User: How can a nanobody grip a helical surface where greasy side chains lie among charged and polar ones? My target is LYR motif-containing protein 2, from a mollusc.

Target: MSRRLPKNVMTLERFMLRAEVLKLYKQMLRLVRKIPDQNQRQQLQNFIRQDFELNKSIEDEQAIRMNLMRGKNSMKELERTVNLAQ

Starting nanobody: QVQLQESGGGLVQAGGSLRLTCALSERNITPILEGWFRQPPGKEREFVASLNGVVGSTHYTDSVKGRFTISRDNAENTLYLQMNSLKTEDTAVYYCAAFGYYRDNPGKVGLYWGQGTQVTVSS

Computed backbone of the complex, before any changes:
């Protein structure tokens, strides 16, 4: 017999998935800090923060999981490319 | 200097469609977060749509939801904006933007803009 949680209660799994998505946004913001031009940094910070706020409204656990999976792959590729430049 | 290149703008009647194209491959930019912005006559540049390559999400300003679709072709490294059911208030210069880095200058992360393409919607 399965239990059904209320629609507006955040489960532990959803909380953990959202924490992982937050980690990805923090990684993006760390990359922005490497940009020397202050105006460009600020524009990008605003762009990234807006995108994060829009993504916070996603309630579908499967959509969050798919976004996380895609995000981890994308950040892995970015790190690989940046490291090769070093 | 280094800029993205938009294409696909033009003159169209209200109710019509256009597809804008932004080629990132010309500059070998690997995008992290991409978008379309527009500048209507006499107004400041405003957000239209975004595509986050890290989390795979898309977002739209309210006035274009249901009419515009942002997408990309990863193999061609090209960003699109499909604009349907165009209205006269959609008249603007449209700019693509990409937060990312150059492959030919790795480690240089930045925000890259196109030169803009004019979209004019007549009644």
């Amino acid at each position: 017999m399965s239990r059904r949680l209320p629609k507006n209660v955040m489960t532990l799994e959803r909380f953990m998935l959202r924490a992982e998505v937050l980690k990805l946004y923090k990684q993006m913001l760390r990359l922005v800090r490497k940009i020397p031009d202050q105006n460009q940094r600020q524009q990008l910070q605003n762009f990234i923060r807006q995108d994060f706020e829009l993504n916070k409204s996603i309630e579908d656990e499967q959509a969050i999981r798919m976004n996380l999976m895609r995000g981890k792959n994308s950040m892995k590729e970015l790190e690989r490319t940046v490291n090769l430049a070093q | 200097q280094v800029q993205l290149q938009e294409s696909g703008g033009g003159l169209v009647q209200a109710g019509g469609s256009l597809r804008l194209t932004c080629a990132l491959s010309e500059r070998n930019i690997t995008p992290i977060l991409e978008g379309w912005f527009r500048q209507p006559p006499g107004k400041e540049r405003e957000f239209v749509a975004s595509l986050n390559g890290v989390v795979g999400s898309t977002h739209y300003t309210d006035s274009v939801k249901g009419r515009f679709t942002i997408s990309r072709d990863n193999a061609e490294n090209t960003l699109y904006l499909q604009m349907n059911s165009l209205k006269t208030e959609d008249t603007a210069v449209y700019y693509c933007a990409a937060f990312g880095y150059y492959r030919d200058n790795p480690g240089k992360v930045g925000l890259y803009w196109g030169q803009g393409t004019q979209v004019t919607v007549s009644s």

Model: It has to cover nonpolar surface while leaving polar groups with partners or water. All structures and binding outcomes here are computed, and none is measured. Numbering runs sequentially along each chain, and residues are the binder's unless marked as the target's.

User: Suppose I introduce V109L+L111F in CDR3. V109 touches target I35, and L111 target Q40, Q43 and L44. What happens to binding?

Model: Predicted binding increases greatly, making this mutant the incumbent, the design that further edits build on. L109 adds target L31, while F111 reaches target F47 and keeps a backbone hydrogen bond to target Q40. Together they probably bury more nonpolar surface.

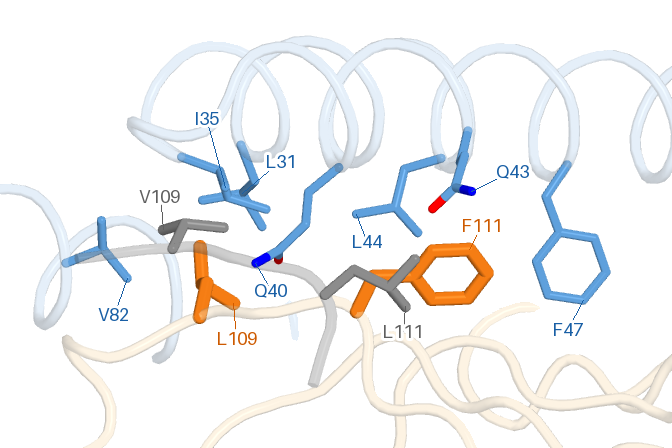
V109L+L111F near target L31, I35 and F47, with old side chains gray, new ones orange and target residues blue. These views use one predicted model apiece and draw its polar contacts as dashes; the discussion ignores those that don't recur across predictions.

User: Which binds more tightly, the incumbent or Y101G+P106F+L109Y? Y101 meets target L78, P106 target T81, and L109 target L31 and I35.

Model: The incumbent, by a wide predicted margin. The mutant has no reliable pose; lost ring packing or crowding could be responsible.

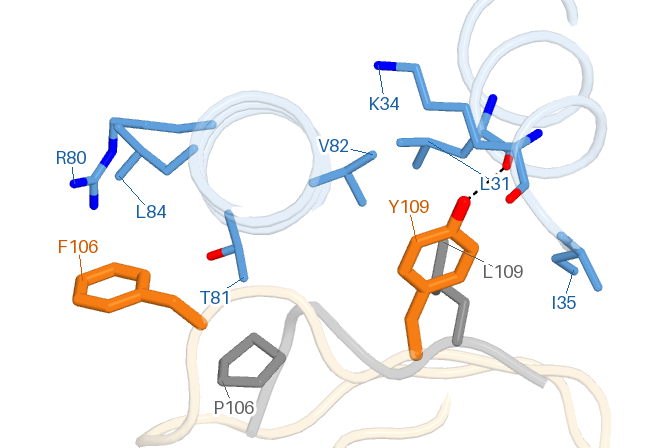
P106F+L109Y near target L31, I35 and T81.

User: Is S50R+G53V in CDR2 an upgrade? S50 touches target F47 and hydrogen-bonds to target D51; G53's backbone bonds to target N67 and R70.

Model: No, it's a large predicted downgrade, with no trustworthy placement. Arginine may be too long for serine's niche, despite the nearby acid.

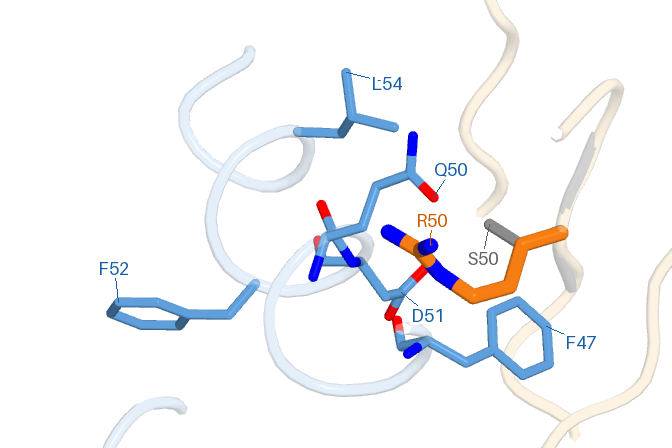
S50R overlaid on the incumbent's pose, near target F47 and D51.

User: Explain what V55I+S57I does. In CDR2, V55 contacts target V21, L24, Y25 and I64, and S57 target D60 and I64.

Model: It leaves predicted binding about unchanged, so the incumbent stays. I55 retains only target Y25, while I57 meets target A63 and I64. Losses and gains may cancel.

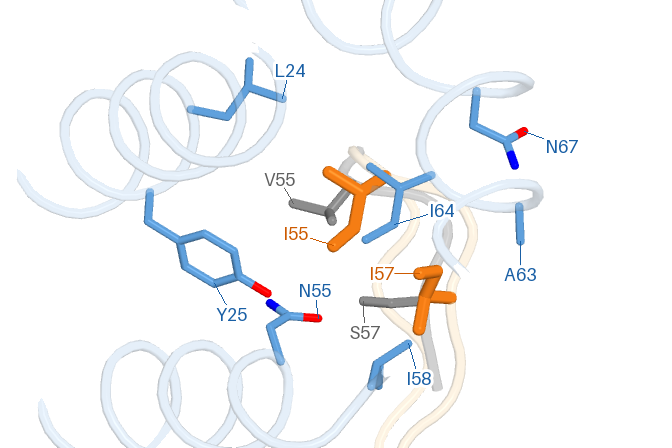
V55I+S57I near target Y25, A63 and I64.

User: Is the binder worse after Y101F+G107R+G110R? Y101 rests on target L78; G107 grazes target T81, V82 and A85, and G110 target I35 and Q40.

Model: Yes, it's predicted to bind far worse, and its placement is uncertain. Arginines may crowd this largely nonpolar area or distort CDR3.

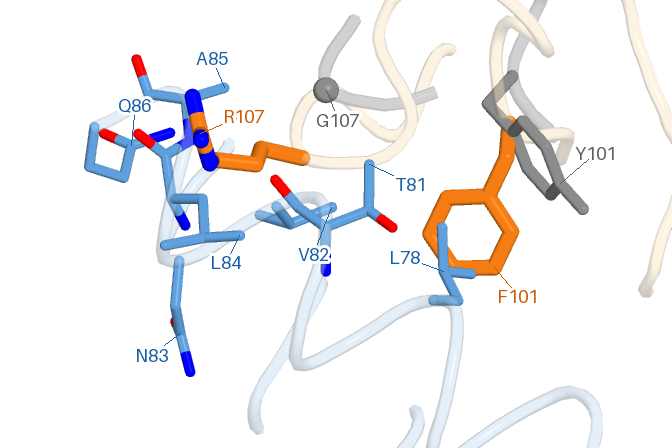
Y101F+G107R overlaid on the incumbent's pose, near target L78, V82 and A85.

User: What happens with P106T+F111R? P106 touches target T81, and F111 target Q43, L44 and F47.

Model: Predicted binding falls sharply. No dependable pose emerges, plausibly because a charge replaces aromatic packing while the loop loses proline's stiffness.

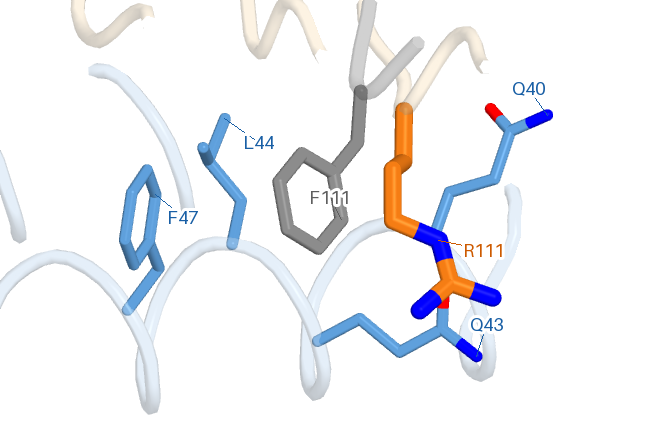
F111R near target Q43, L44 and F47.

User: Compare V54G+S57G+Y101D with the incumbent. V54 lies against target L24, M28, G71 and M75, S57 against target D60 and I64, and Y101 against target L78.

Model: The incumbent is expected to bind much more tightly. The mutant's contacts are unresolved, but removing valine and tyrosine probably sacrifices hydrophobic packing.

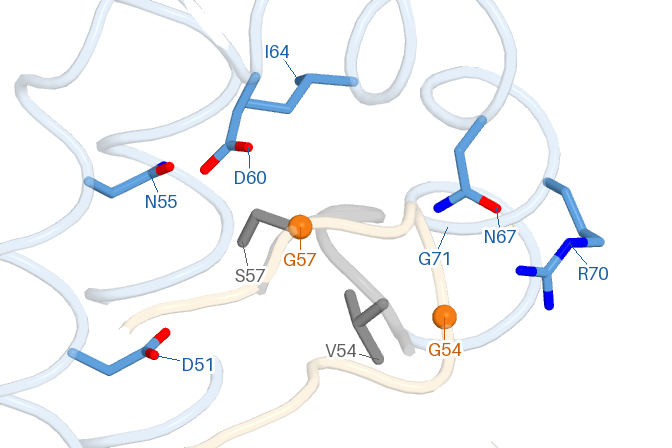
V54G+S57G overlaid on the incumbent's pose, near target I64 and G71.

User: Is L33F+G56A+L109V an upgrade? L33 in CDR1 contacts target F47, I48 and D51; G56 skims target A63, I64 and N67; L109 meets target L31 and I35.

Model: No, it's a steep computed downgrade without a credible pose. Crowding at 33 or 56, or shorter reach at 109, could contribute.

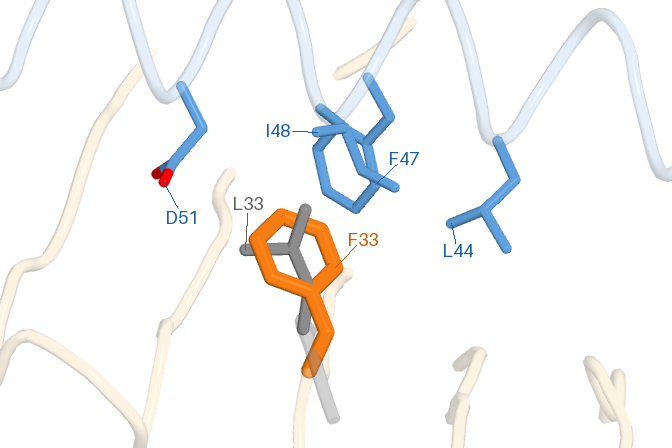
L33F near target F47, I48 and D51.

User: What does G56S+T58E+H59Y do? G56 brushes target A63, I64 and N67, and T58 target D60; H59 sits on target L54 and hydrogen-bonds to target N55.

Model: It impairs predicted binding. S56 meets target R70, Y59 keeps the hydrogen bond and adds target D51 and I58, and E58 has no lasting partner. These contacts don't explain the decline, though E58 might repel target D60.

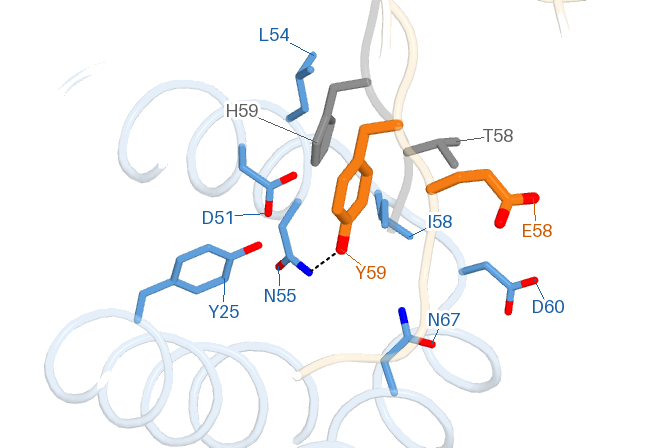
T58E+H59Y near target D51, N55 and D60.

User: Is binding worse after S57R+F99Q+F111T? S57 touches target D60 and I64; in CDR3, F99 covers target I35, L44 and I48, and F111 target Q43, L44 and F47.

Model: Yes, far worse in the prediction, and the nanobody sits differently. R57 forms a salt bridge with target E59, Q99 meets target F15, R18 and L22, and T111 target F15. Losing both rings probably undermines the original grip.

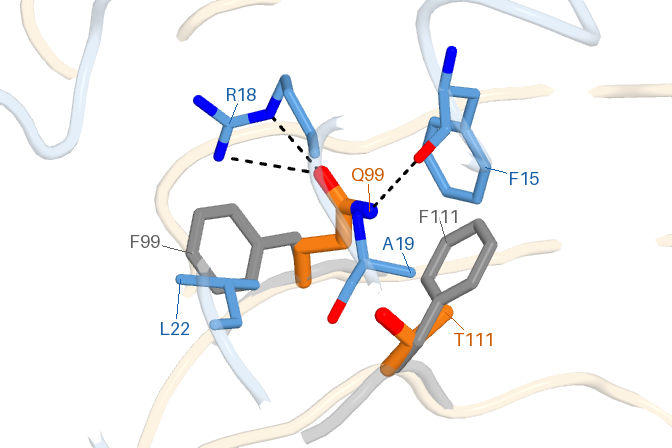
F99Q+F111T near target F15, R18 and L22, with the incumbent overlaid on the new pose.

User: Suppose I introduce G53L+V55S+S57V. G53's backbone bonds to target N67 and R70, V55 contacts target V21, L24, Y25 and I64, and S57 target D60 and I64.

Model: Modelled binding decreases greatly, leaving no convincing arrangement. Serine may suit valine's greasy surroundings poorly, though its effect isn't isolated.

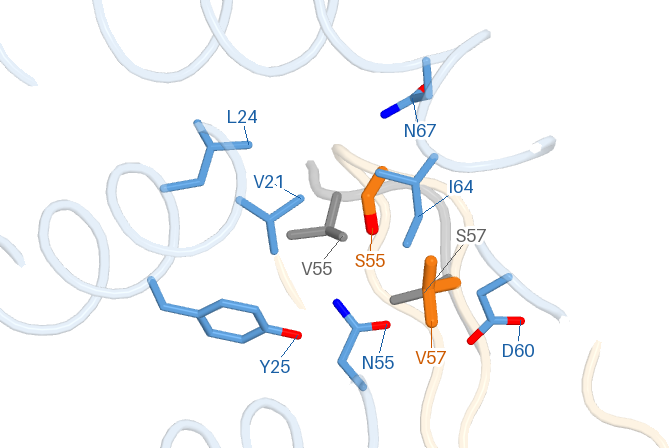
V55S+S57V overlaid on the incumbent's pose, near target L24, Y25 and I64.

User: Which binds more tightly, V55D+G56D+S57T or the incumbent? These positions border target I64, with V55 also against target V21, L24 and Y25.

Model: Predictions strongly favor the incumbent and cannot place the mutant reliably. Aspartates are costly to bury and might also repel target D60.

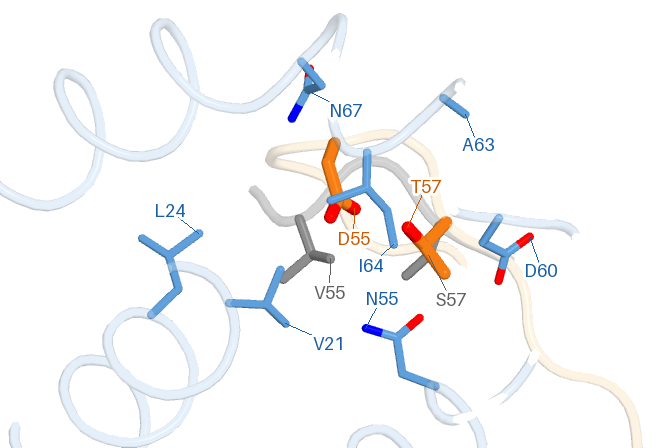
V55D+S57T overlaid on the incumbent's pose, near target L24, D60 and I64.

User: Is N52H+S57I+H59I an upgrade? N52 hydrogen-bonds to target D51 and H59 to target N55; S57 touches target D60 and I64.

Model: No, it's a major predicted downgrade, with no settled pose. Since S57I is tolerated alongside V55I, disrupted hydrogen bonding at 52 or 59 seems the likelier cause.

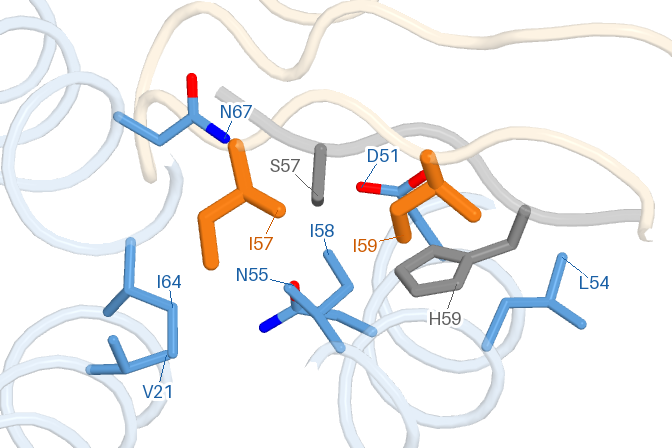
S57I+H59I near target L54, N55 and I64.

User: Explain what L33W+F99M does. L33 meets target F47, I48 and D51, and F99 target I35, L44 and I48.

Model: It severely impairs computed binding, and the new contacts are uncertain. Both replacements are hydrophobic, which suggests that shape matters here too.

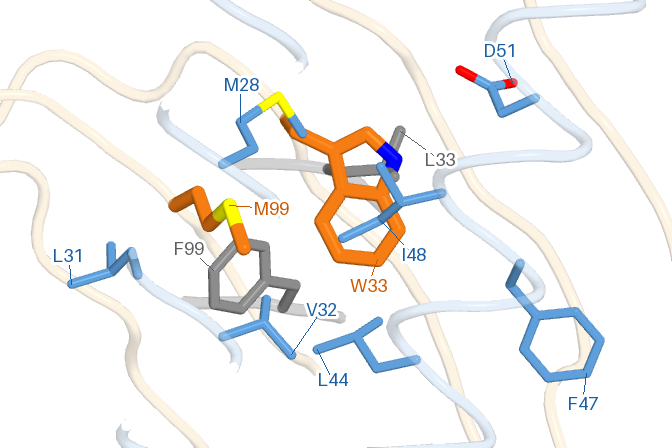
L33W+F99M near target L44, F47 and I48.

User: Is the binder worse after N52A+S57K+F111Y? N52 bonds to target D51, S57 touches target D60 and I64, and F111 target Q43, L44 and F47.

Model: Yes, it's expected to bind much worse, with no clear pose. Alanine cannot supply asparagine's hydrogen bond, but the added charge or hydroxyl could also hurt.

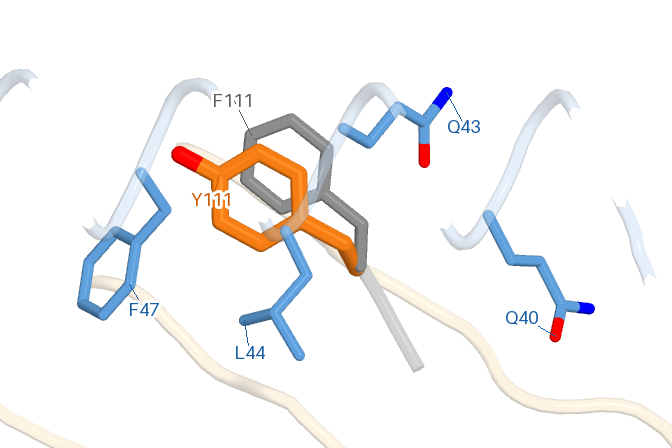
F111Y near target Q43, L44 and F47.

User: What happens with I29F+G53W+S57F? I29 in CDR1 has no consistent partner, G53's backbone bonds to target N67 and R70, and S57 touches target D60 and I64.

Model: Predicted binding increases, and this mutant becomes the incumbent. F57 lies against target I58, A63 and I64, while F29 and W53 make no stable target contact. V55's backbone gains a hydrogen bond to target N67. Nonpolar packing by F57 is a plausible reason, but the edits aren't separated.

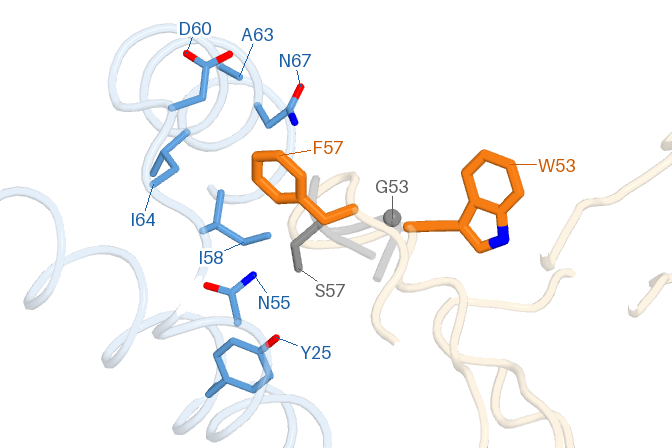
G53W+S57F, with target I58, A63, I64 and N67.

User: Compare L33F+S50Q with this incumbent. L33 now contacts target M28, F47 and I48; S50 touches target F47 and bonds to target D51.

Model: The incumbent is predicted to bind far more tightly. The mutant lacks a reliable pose, perhaps because larger side chains overfill the space around target F47.

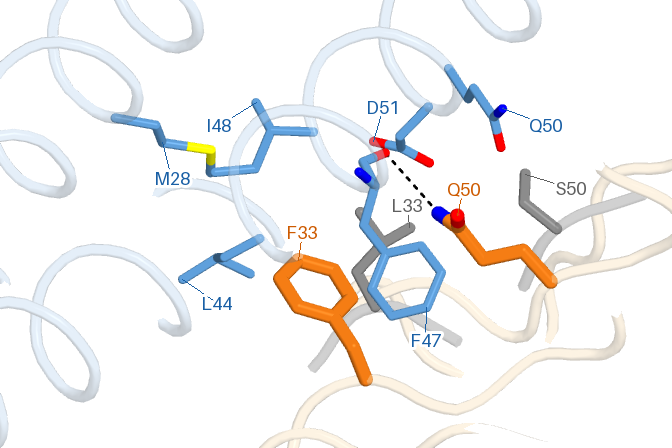
L33F+S50Q near target M28, F47 and D51.

User: Is G107E+L109A an upgrade? G107 grazes target T81, V82 and A85; L109 now rests on target L31, K34 and V82.

Model: No, it's a large predicted downgrade. E107 only brushes target K34, and A109 scarcely reaches target L31, K34 and I35. Leucine's packing seems lost, with no salt bridge to compensate.

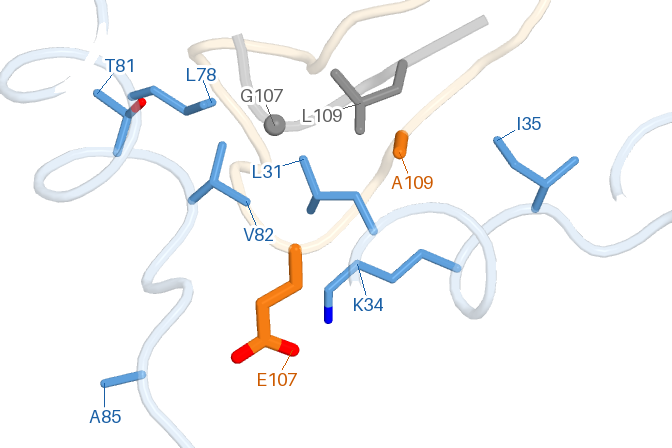
G107E+L109A near target L31, K34 and V82.

User: Which design is best overall, and what does this target want?

Model: The best carries I29F+G53W+S57F+V109L+L111F and is predicted to bind far better than the start.

Its sequence: QVQLQESGGGLVQAGGSLRLTCALSERNFTPILEGWFRQPPGKEREFVASLNWVVGFTHYTDSVKGRFTISRDNAENTLYLQMNSLKTEDTAVYYCAAFGYYRDNPGKLGFYWGQGTQVTVSS

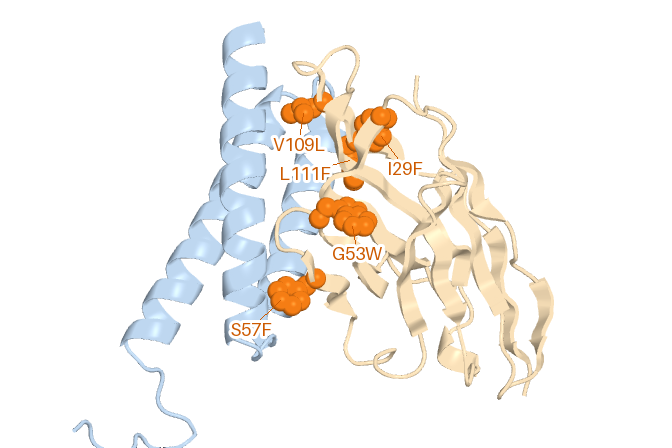
The final complex, with the target pale blue, the binder pale orange and side chains changed from the start as orange spheres.

The predictions favor fitted hydrophobic side chains across the helices. In CDR3, that means phenylalanines at 99 and 111 around target L44, leucine at 109 against target L31, and Y101 on target L78. Elsewhere they favor leucine at 33 beside target F47, valines at 54 and 55 against target L24 and Y25, and a ring at 57 over target I58, A63 and I64. Polar S50, N52 and H59 supply hydrogen bonds around target D51 and N55.

They disfavor mutants that enlarge 33 or 50, shrink the hydrophobic anchors, remove those polar partners or add charges to the contacting loops. Because every mutant combines edits, each single-position preference remains an inference.